# Designing a minibinder for an ascorbate-specific PTS EIIA component

The target is the ascorbate-specific PTS system EIIA component from Anaerolineaceae, or possibly one domain of it.

Target sequence: MRVSYETIGNYMFKKENILTKVKAGNWTEAIRIAGGLLESSGSITSKYTDAMIDAVKEMGPYMVILPHFALAHAAPSKEVLKDDFALITLEEPVLFGVPNDPVYIILALCAKDGKSHMDSLAKIAKVLMEENTIQEMIDAKTPQEILDITEKHLL

Starting binder: MLTREERRKKARERLVKTLGVKLESFTPKELKKLKKKGKKPLNFLVKNLDDEQLEEIEEIEITFKKNGKIKNIKFHLKN

Here is the predicted structure of the unmutated complex.
């Protein structure tokens, strides 16, 4: 039996890994909140959250990859315990100091190895490159609405 | 030594030339539109894959459903 992995791709996010309309005073705080979800899920250590913040400081605009949307990830390391995603949306946007500002959405990604990393990026591309997905996520009021949006595009 | 941005630009140019769009009963007009649409996810992937992954990839194939949504993204690796 061949299992459809687009349907199983609703495991892209667990509801507990999503927070909507979060308050954060700056981009560092926003990434700590998103990283905190991955830490609470047992997917990363706090050192990996620090690494994601350091990556933004070193690489600058690479993290804000679409208007209003930042992807937080760092190089593979022992601080990643399992593959996971976390997503937050912000009540008030934050500035990264780049042309795609202001940012309302932070997606945090961790992957144990290169194959998992590539697969995770492909899932993100599939969901987020569809028309209006970013705006739908900005407008979402609950984690369930985020899940519904992502499930719609993974199927 | 090339900068990160220069490496990404070079990788994007290479992968655009080999970007495969898997066809399921699409007209030539639809195919042209879908190839344009495939550039956005390609650019996203090139920006977020690391150098070792980009070097390993021979081709990125994007398959579209008839409704124009992405069905699948497949990486073809070098031998």
């Amino acid at each position: 039996m061949r299992v459809s992995y687009e349907t199983i791709g609703n495991y892209m996010f667990k509801k507990e890994n999503i927070l909507t309309k979060v308050k954060a005073g700056n981009w560092t705080e926003a990434i700590r909140i998103a990283g905190g979800l991955l830490e609470s899920s047992g997917s990363i250590t706090s050192k990996y959250t620090d690494a994601m913040i350091d990556a933004v400081k070193e690489m600058g605009p690479y993290m804000v990859i679409l208007p209003h949307f930042a992807l937080a990830h760092a190089a593979p390391s022992k601080e990643v315990l399992k593959d996971d995603f976390a997503l937050i949306t912000l009540e008030e946007p934050v500035l990264f100091g780049v042309p795609n500002d202001p940012v309302y959405i932070i997606l945090a990604l961790c992957a144990k190895d290169g194959k998992s990393h590539m697969d995770s990026l492909a899932k993100i591309a599939k969901v987020l490159m569809e028309e209006n997905t970013i705006q739908e996520m900005i407008d979402a009021k609950t984690p369930q609405e985020i899940l519904d949006i992502t499930e719609k595009h993974l199927l | 030594m090339l900068t990160r941005e220069e490496r990404r630009k070079k990788a994007r140019e290479r992968l655009v030339k080999t970007l495969g769009v898997k066809l399921e009963s699409f007209t030539p007009k639809e195919l042209k539109k879908l190839k344009k649409k495939g550039k956005k996810p390609l650019n996203f992937l090139v920006k977020n894959l690391d150098d070792e992954q980009l070097e390993e990839i021979e081709e990125i194939e994007i398959t579209f459903k008839k409704n124009g949504k992405i069905k699948n993204i497949k990486f073809h690796l070098k031998n």

Nothing here was tested experimentally: all structures and changes in binding are computed predictions.

## The second helix and the third strand

The starting binder is our first template. The first design combines Phe44→Gln, Leu49→Lys and Ile73→Met. Phe44 sits in the second helix against the target's Ile65, Leu71, Leu121, Ile124, Ala125 and Met129. Leu49, in the following loop, touches target Met118 and Leu121, and Ile73, in the third strand, touches target Ala122. Predicted binding is far weaker, and no reliable bound arrangement emerges. Polar groups probably suit this greasy surface badly, though no single mutation can be blamed.

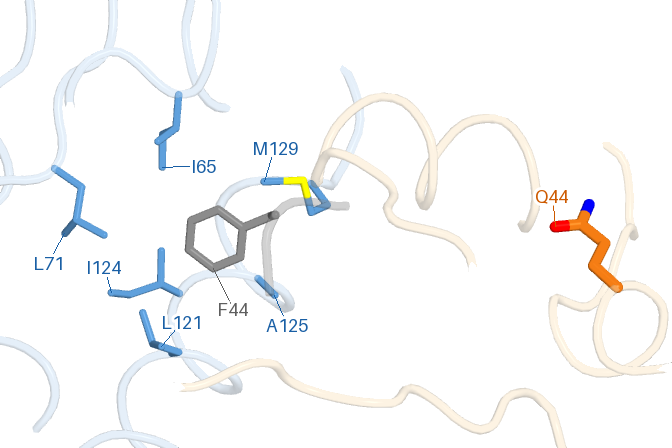
Phe44→Gln overlaid on the template's pose, with the old side chain gray, the new one orange, and target residues including Ile65, Leu121 and Met129 blue. Here and below, any dashes link polar atoms that lie close in one sampled model; the text counts only contacts that most of the models share.

Pro41→Val replaces a second-helix residue resting against target Met129. Predicted affinity rises sharply, and this becomes the template. Valine keeps the same partner, while contacts elsewhere shift a little. It may help by supplying the backbone NH that proline lacks, steadying the helix while remaining nonpolar.

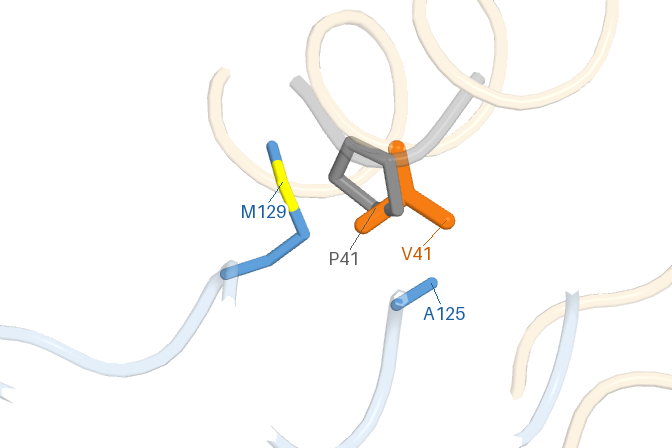
Pro41→Val beside target Ala125 and Met129.

Ile73→His changes the strand's contact with target Ala122. The result is a much poorer predicted binder that cannot be placed dependably on the target. A polar ring likely fits badly where a branched hydrocarbon sat.

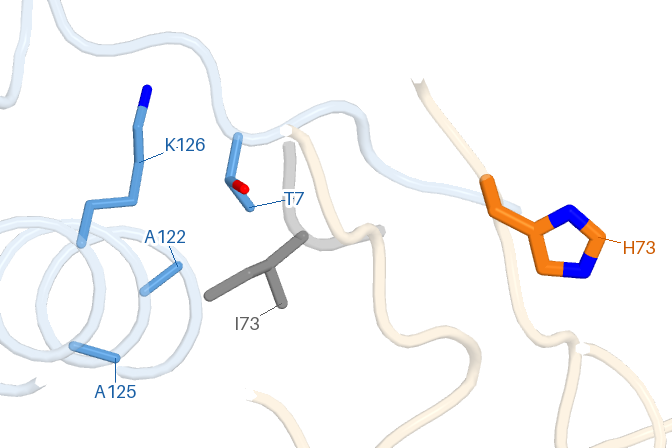
Ile73→His overlaid on the template's pose near target Ala122, Ala125 and Lys126.

Lys40→Met alters another second-helix neighbor of target Met129. Computed binding holds steady, so the template stays. Methionine only grazes Met129, suggesting that this position offers little hydrophobic surface to gain.

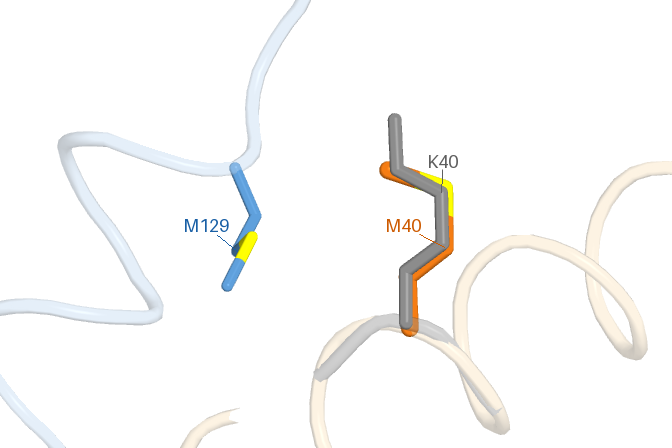
Lys40→Met beside target Met129.

Asp50→Glu lengthens a loop residue that just brushes target Pro76. Predicted affinity is essentially unchanged, and the mutation is dropped. Glutamate meets Pro76 more fully, and binder Arg4 and Leu49 gain contacts, but extra contacts need not improve a prediction.

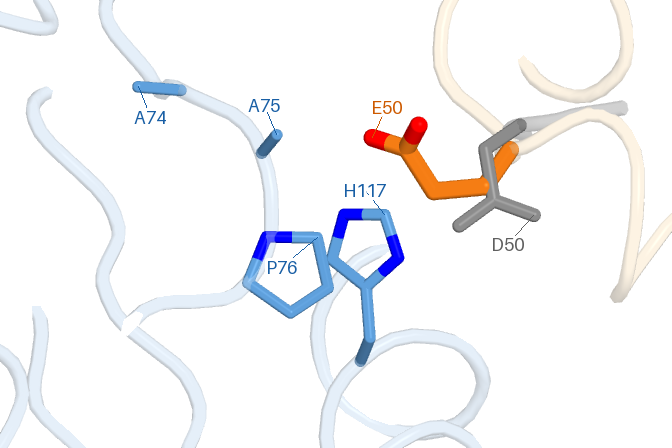
Asp50→Glu near target Pro76 and His117.

Leu45→Phe enlarges a second-helix residue lying against target Leu121. Computed binding goes down. The ring also reaches target Ala122, but binder Leu77 loses target Met118, so the added bulk may push neighboring parts of the interface apart.

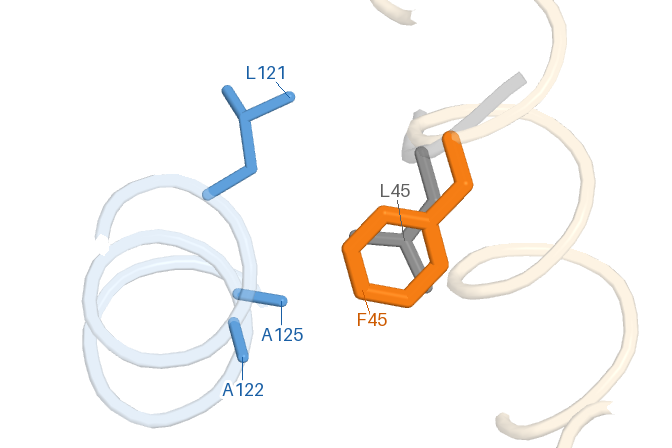
Leu45→Phe with target Leu121, Ala122 and Ala125.

Phe44→Ser removes the ring from the hydrophobic patch around target Ile65, Leu121 and Ile124. Predicted binding is far weaker. Serine merely skims target Ile65, Leu66 and Met129, and binder Leu49 and Leu77 lose contacts too. This mutation, made alone, points to Phe44 as an anchor that a small polar residue cannot replace.

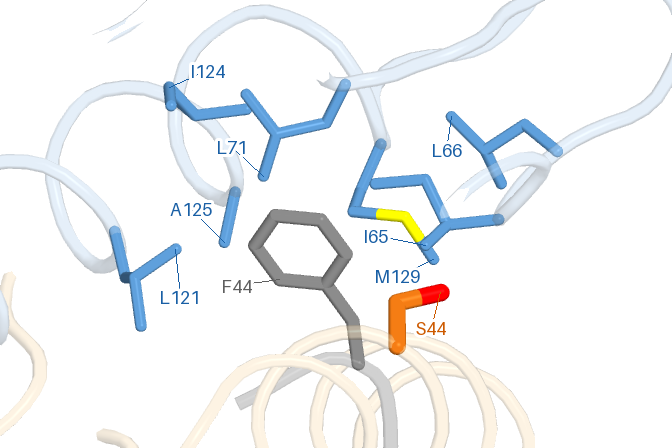
Phe44→Ser amid target Ile65, Leu71, Leu121, Ile124 and Met129.

## The loops and helices around the hydrophobic patch

Ile70→Arg changes a loop residue that leans on target Lys126 and hydrogen-bonds through its backbone to target Glu130. Predicted affinity falls steeply, with no trustworthy complex. Although arginine might seem a good partner for Glu130, the site apparently needs a nonpolar side chain against the hydrocarbon part of Lys126.

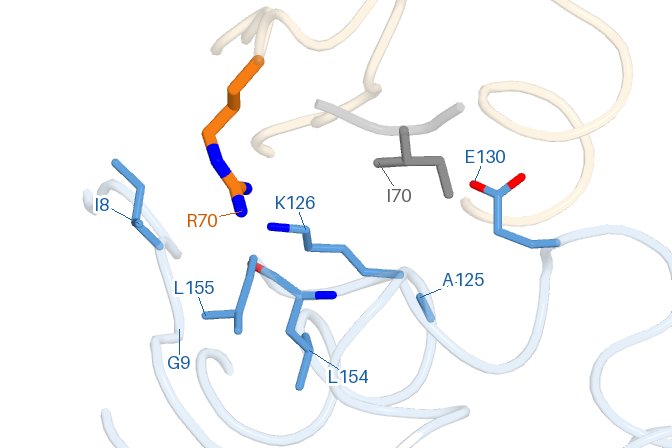
Ile70→Arg overlaid on the template's pose near target Lys126 and Glu130.

The next design pairs Lys47→Glu with Gln53→Glu. Lys47, in the second helix, has no steady target partner. Gln53, in the third, hydrogen-bonds to target His117 and the Gly114 backbone and touches Met118. This is a better predicted binder and becomes the template. Glu47 now lies against target Tyr62 and Ile65. Glu53 keeps the His117 bond and still touches Gly114 and Met118, while binder Lys33 gains a salt bridge to target Glu131. Either glutamate, or both, could be responsible.

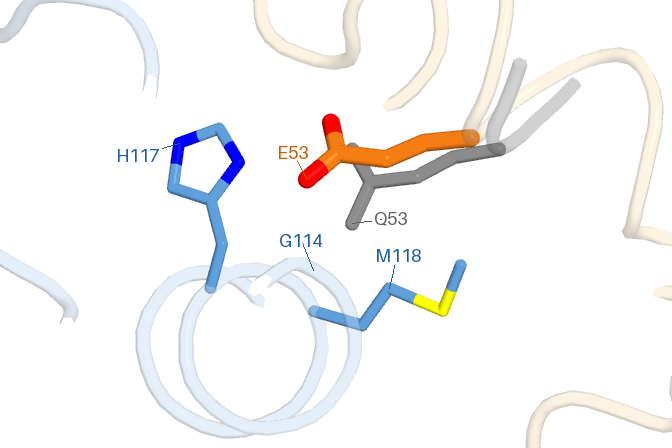
Gln53→Glu with target Gly114, His117 and Met118.

Lys71→Arg and Phe75→Ile both alter the third strand, where Lys71 bonds through its backbone to target Lys126 and Phe75 covers target Met118 and Ala122. Computed binding scarcely moves, and neither is kept. Arg71 retains the backbone bond. Ile75 holds only Met118, but binder Ile73 gains target Ala125 and Lys126, perhaps compensating.

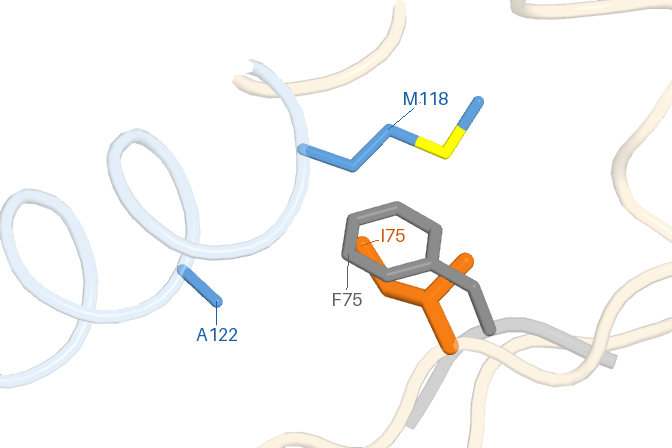
Phe75→Ile beside target Met118 and Ala122.

Thr18→Gly and Gly38→Ala change residues in the first and second helices that have no lasting target contact. Predicted binding stays level, and the template stands. Neither new residue engages the target. Binder Lys33 loses its salt bridge, which suggests that the bridge contributes little.

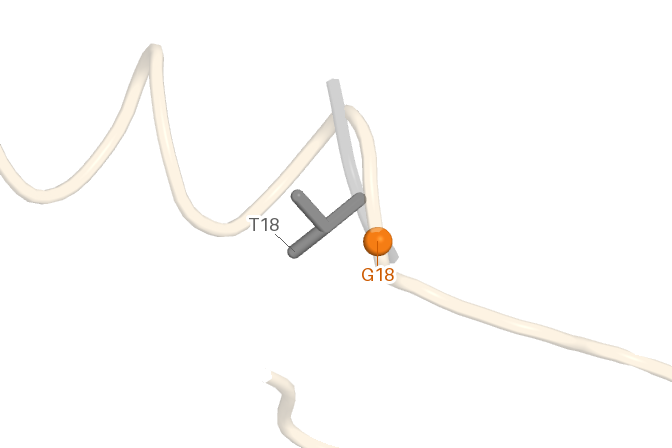
Thr18→Gly, with no target residue close enough to draw.

Leu49→Tyr alters the loop's contact with target Met118 and Leu121. Predicted affinity falls. Tyrosine keeps both partners and adds a hydrogen bond to the Met118 backbone, but binder Phe44 loses target Leu71. The larger ring may disturb the surrounding fit by more than the bond repays.

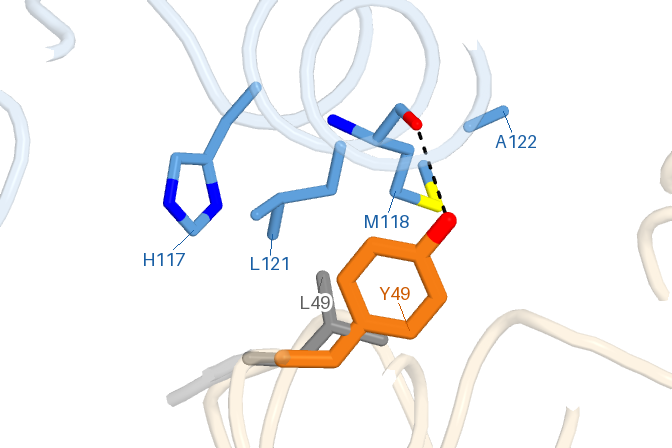
Leu49→Tyr with target His117, Met118, Leu121 and Ala122.

Ile70→Glu returns to the loop residue beside target Lys126 and Glu130. Computed binding goes down drastically, and the binder finds no convincing position. Both charges have now fared badly here, so losing isoleucine's nonpolar bulk is a likelier cause than the sign of the charge.

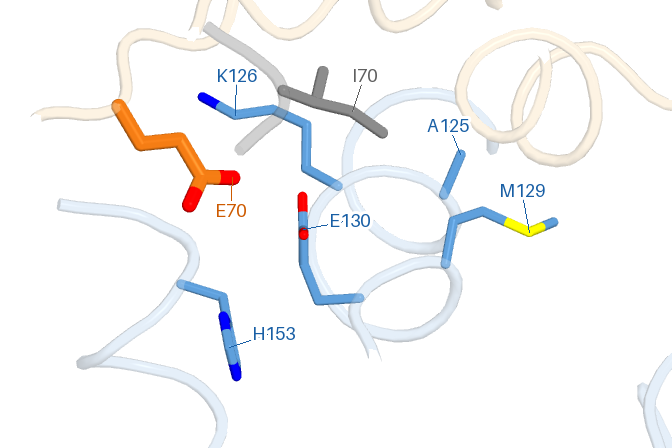
Ile70→Glu overlaid on the template's pose near target Lys126, Met129 and Glu130.

## The binder's periphery

Ser25→Gly, Lys40→Ser and Lys71→Glu arrive together. Ser25 lies in a loop without steady target contact, Lys40 by now only brushes target Met129, and Lys71 makes its backbone bond to target Lys126. Predicted binding is stronger, and all three enter the template. The contacts remain as they were and do not explain the gain. Exchanging positive for negative charge near Lys126 could help, but that mutation is not tested alone.

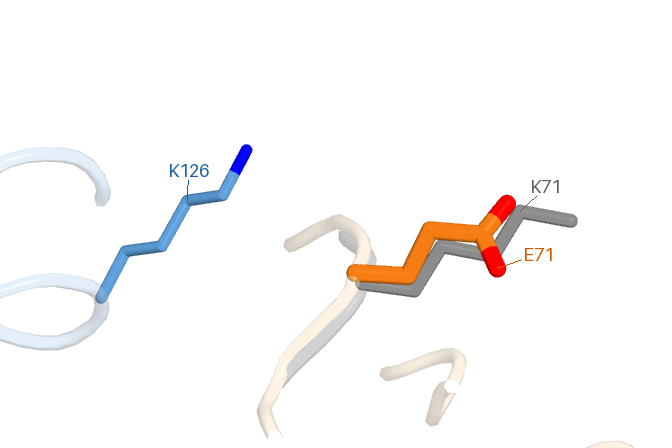
Lys71→Glu beside target Lys126.

Leu23→Ala trims a loop residue with no regular target partner. Predicted affinity rises, making this the new template. Alanine has no steady partner either, so any benefit is presumably indirect, perhaps through the binder's own fold.

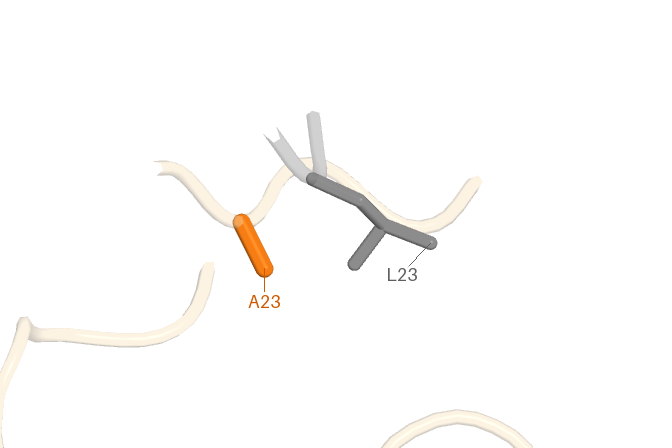
Leu23→Ala, with no target residue near enough to show.

## The face along the target's Leu121 helix

Ile73→Val shortens the strand residue touching target Ala122. Computed binding is about the same, and isoleucine stays. Valine preserves the contact, which suggests that a branched, nonpolar side chain matters more here than its exact length.

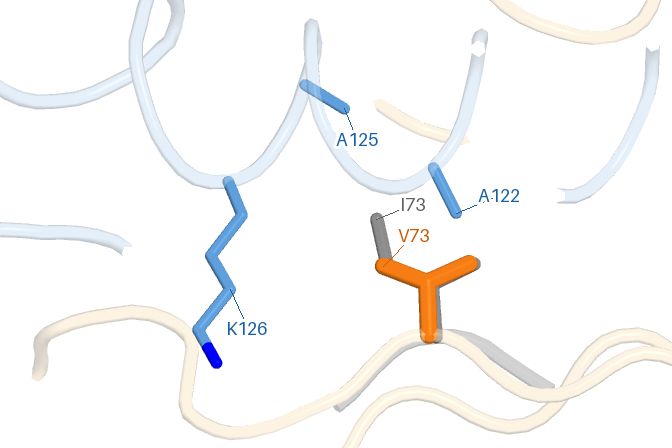
Ile73→Val near target Ala122, Ala125 and Lys126.

Asn48→Phe is combined with Glu53→Gln. Asn48, in the second helix, hydrogen-bonds to target His73 and touches Leu71 and Leu121, while Glu53 bonds to target His117. The design is a poorer predicted binder. Phe48 spreads onto target Tyr62, Met63 and Ile65 but gives up the His73 bond. Gln53 regains its bond to the Gly114 backbone, and binder Leu77 loses target Met118. The missing His73 bond, crowding or the lost charge could each contribute.

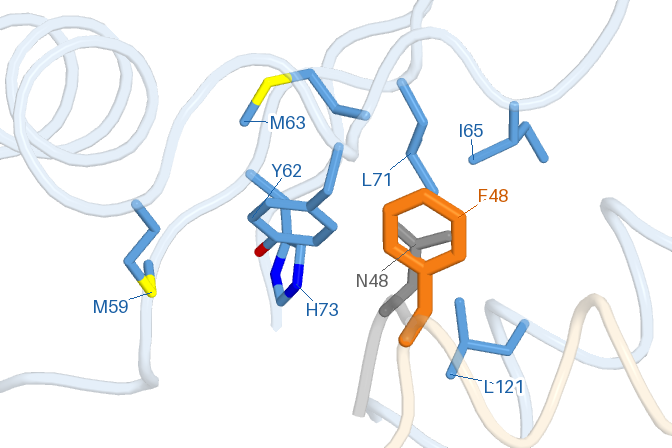
Asn48→Phe among target Tyr62, Met63, Ile65, Leu71, His73 and Leu121.

Leu45→Arg, Lys69→Gly and Glu71→Trp replace a helix contact with target Leu121, a loop contact with target Glu130, and the strand residue bonded to target Lys126. Predicted binding is much weaker, and no credible complex forms. Burying arginine against Leu121 is a plausible cause, but a looser loop or the bulky tryptophan may share the blame.

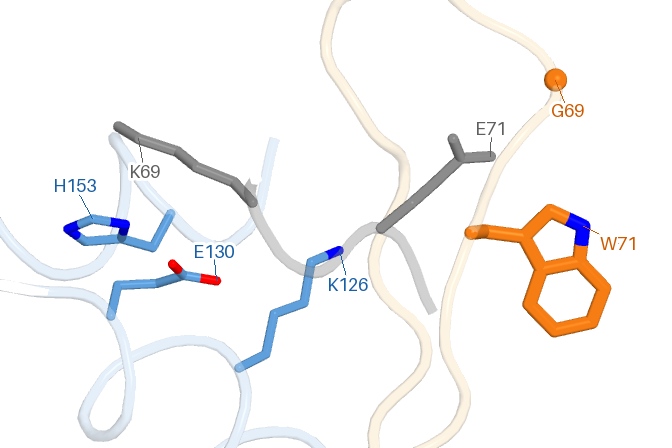
Glu71→Trp and Lys69→Gly overlaid on the template's pose near target Lys126, Glu130 and His153.

## What this target wants from a binder

The best design overall is the template completed by Leu23→Ala. It also carries Ser25→Gly, Lys40→Ser, Pro41→Val, Lys47→Glu, Gln53→Glu and Lys71→Glu. It is a far better predicted binder than the start, with a confidently modelled interface.

Final binder: MLTREERRKKARERLVKTLGVKAEGFTPKELKKLKKKGKSVLNFLVENLDDEELEEIEEIEITFKKNGKIENIKFHLKN

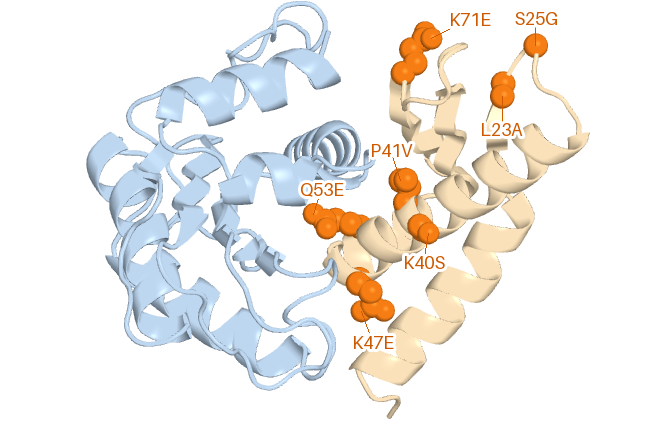
The final complex, with the target pale blue, the binder pale orange, and side chains that differ from the start as orange spheres.

The predictions favor a closely fitted nonpolar surface against the target's Met118-to-Met129 helix. On the binder, that means the Phe44 ring as anchor, valine rather than proline at 41, leucines at 45 and 49, isoleucine at 70, and isoleucine or valine at 73. Ile57, Phe75 and Leu77 complete the cover over target Met118.

Around this core, the favored design has hydrogen bonds from binder Asn48 to target His73 and from binder Glu53 to target His117, plus backbone bonds from binder residues 70 and 71 to target Glu130 and Lys126. The glutamates at 47, 53 and 71 have support only in combination with other mutations.

The predictions argue against a small polar residue at binder position 44, either charge at 70, histidine at 73, and aromatic rings at 45 or 49, even when those rings add contacts.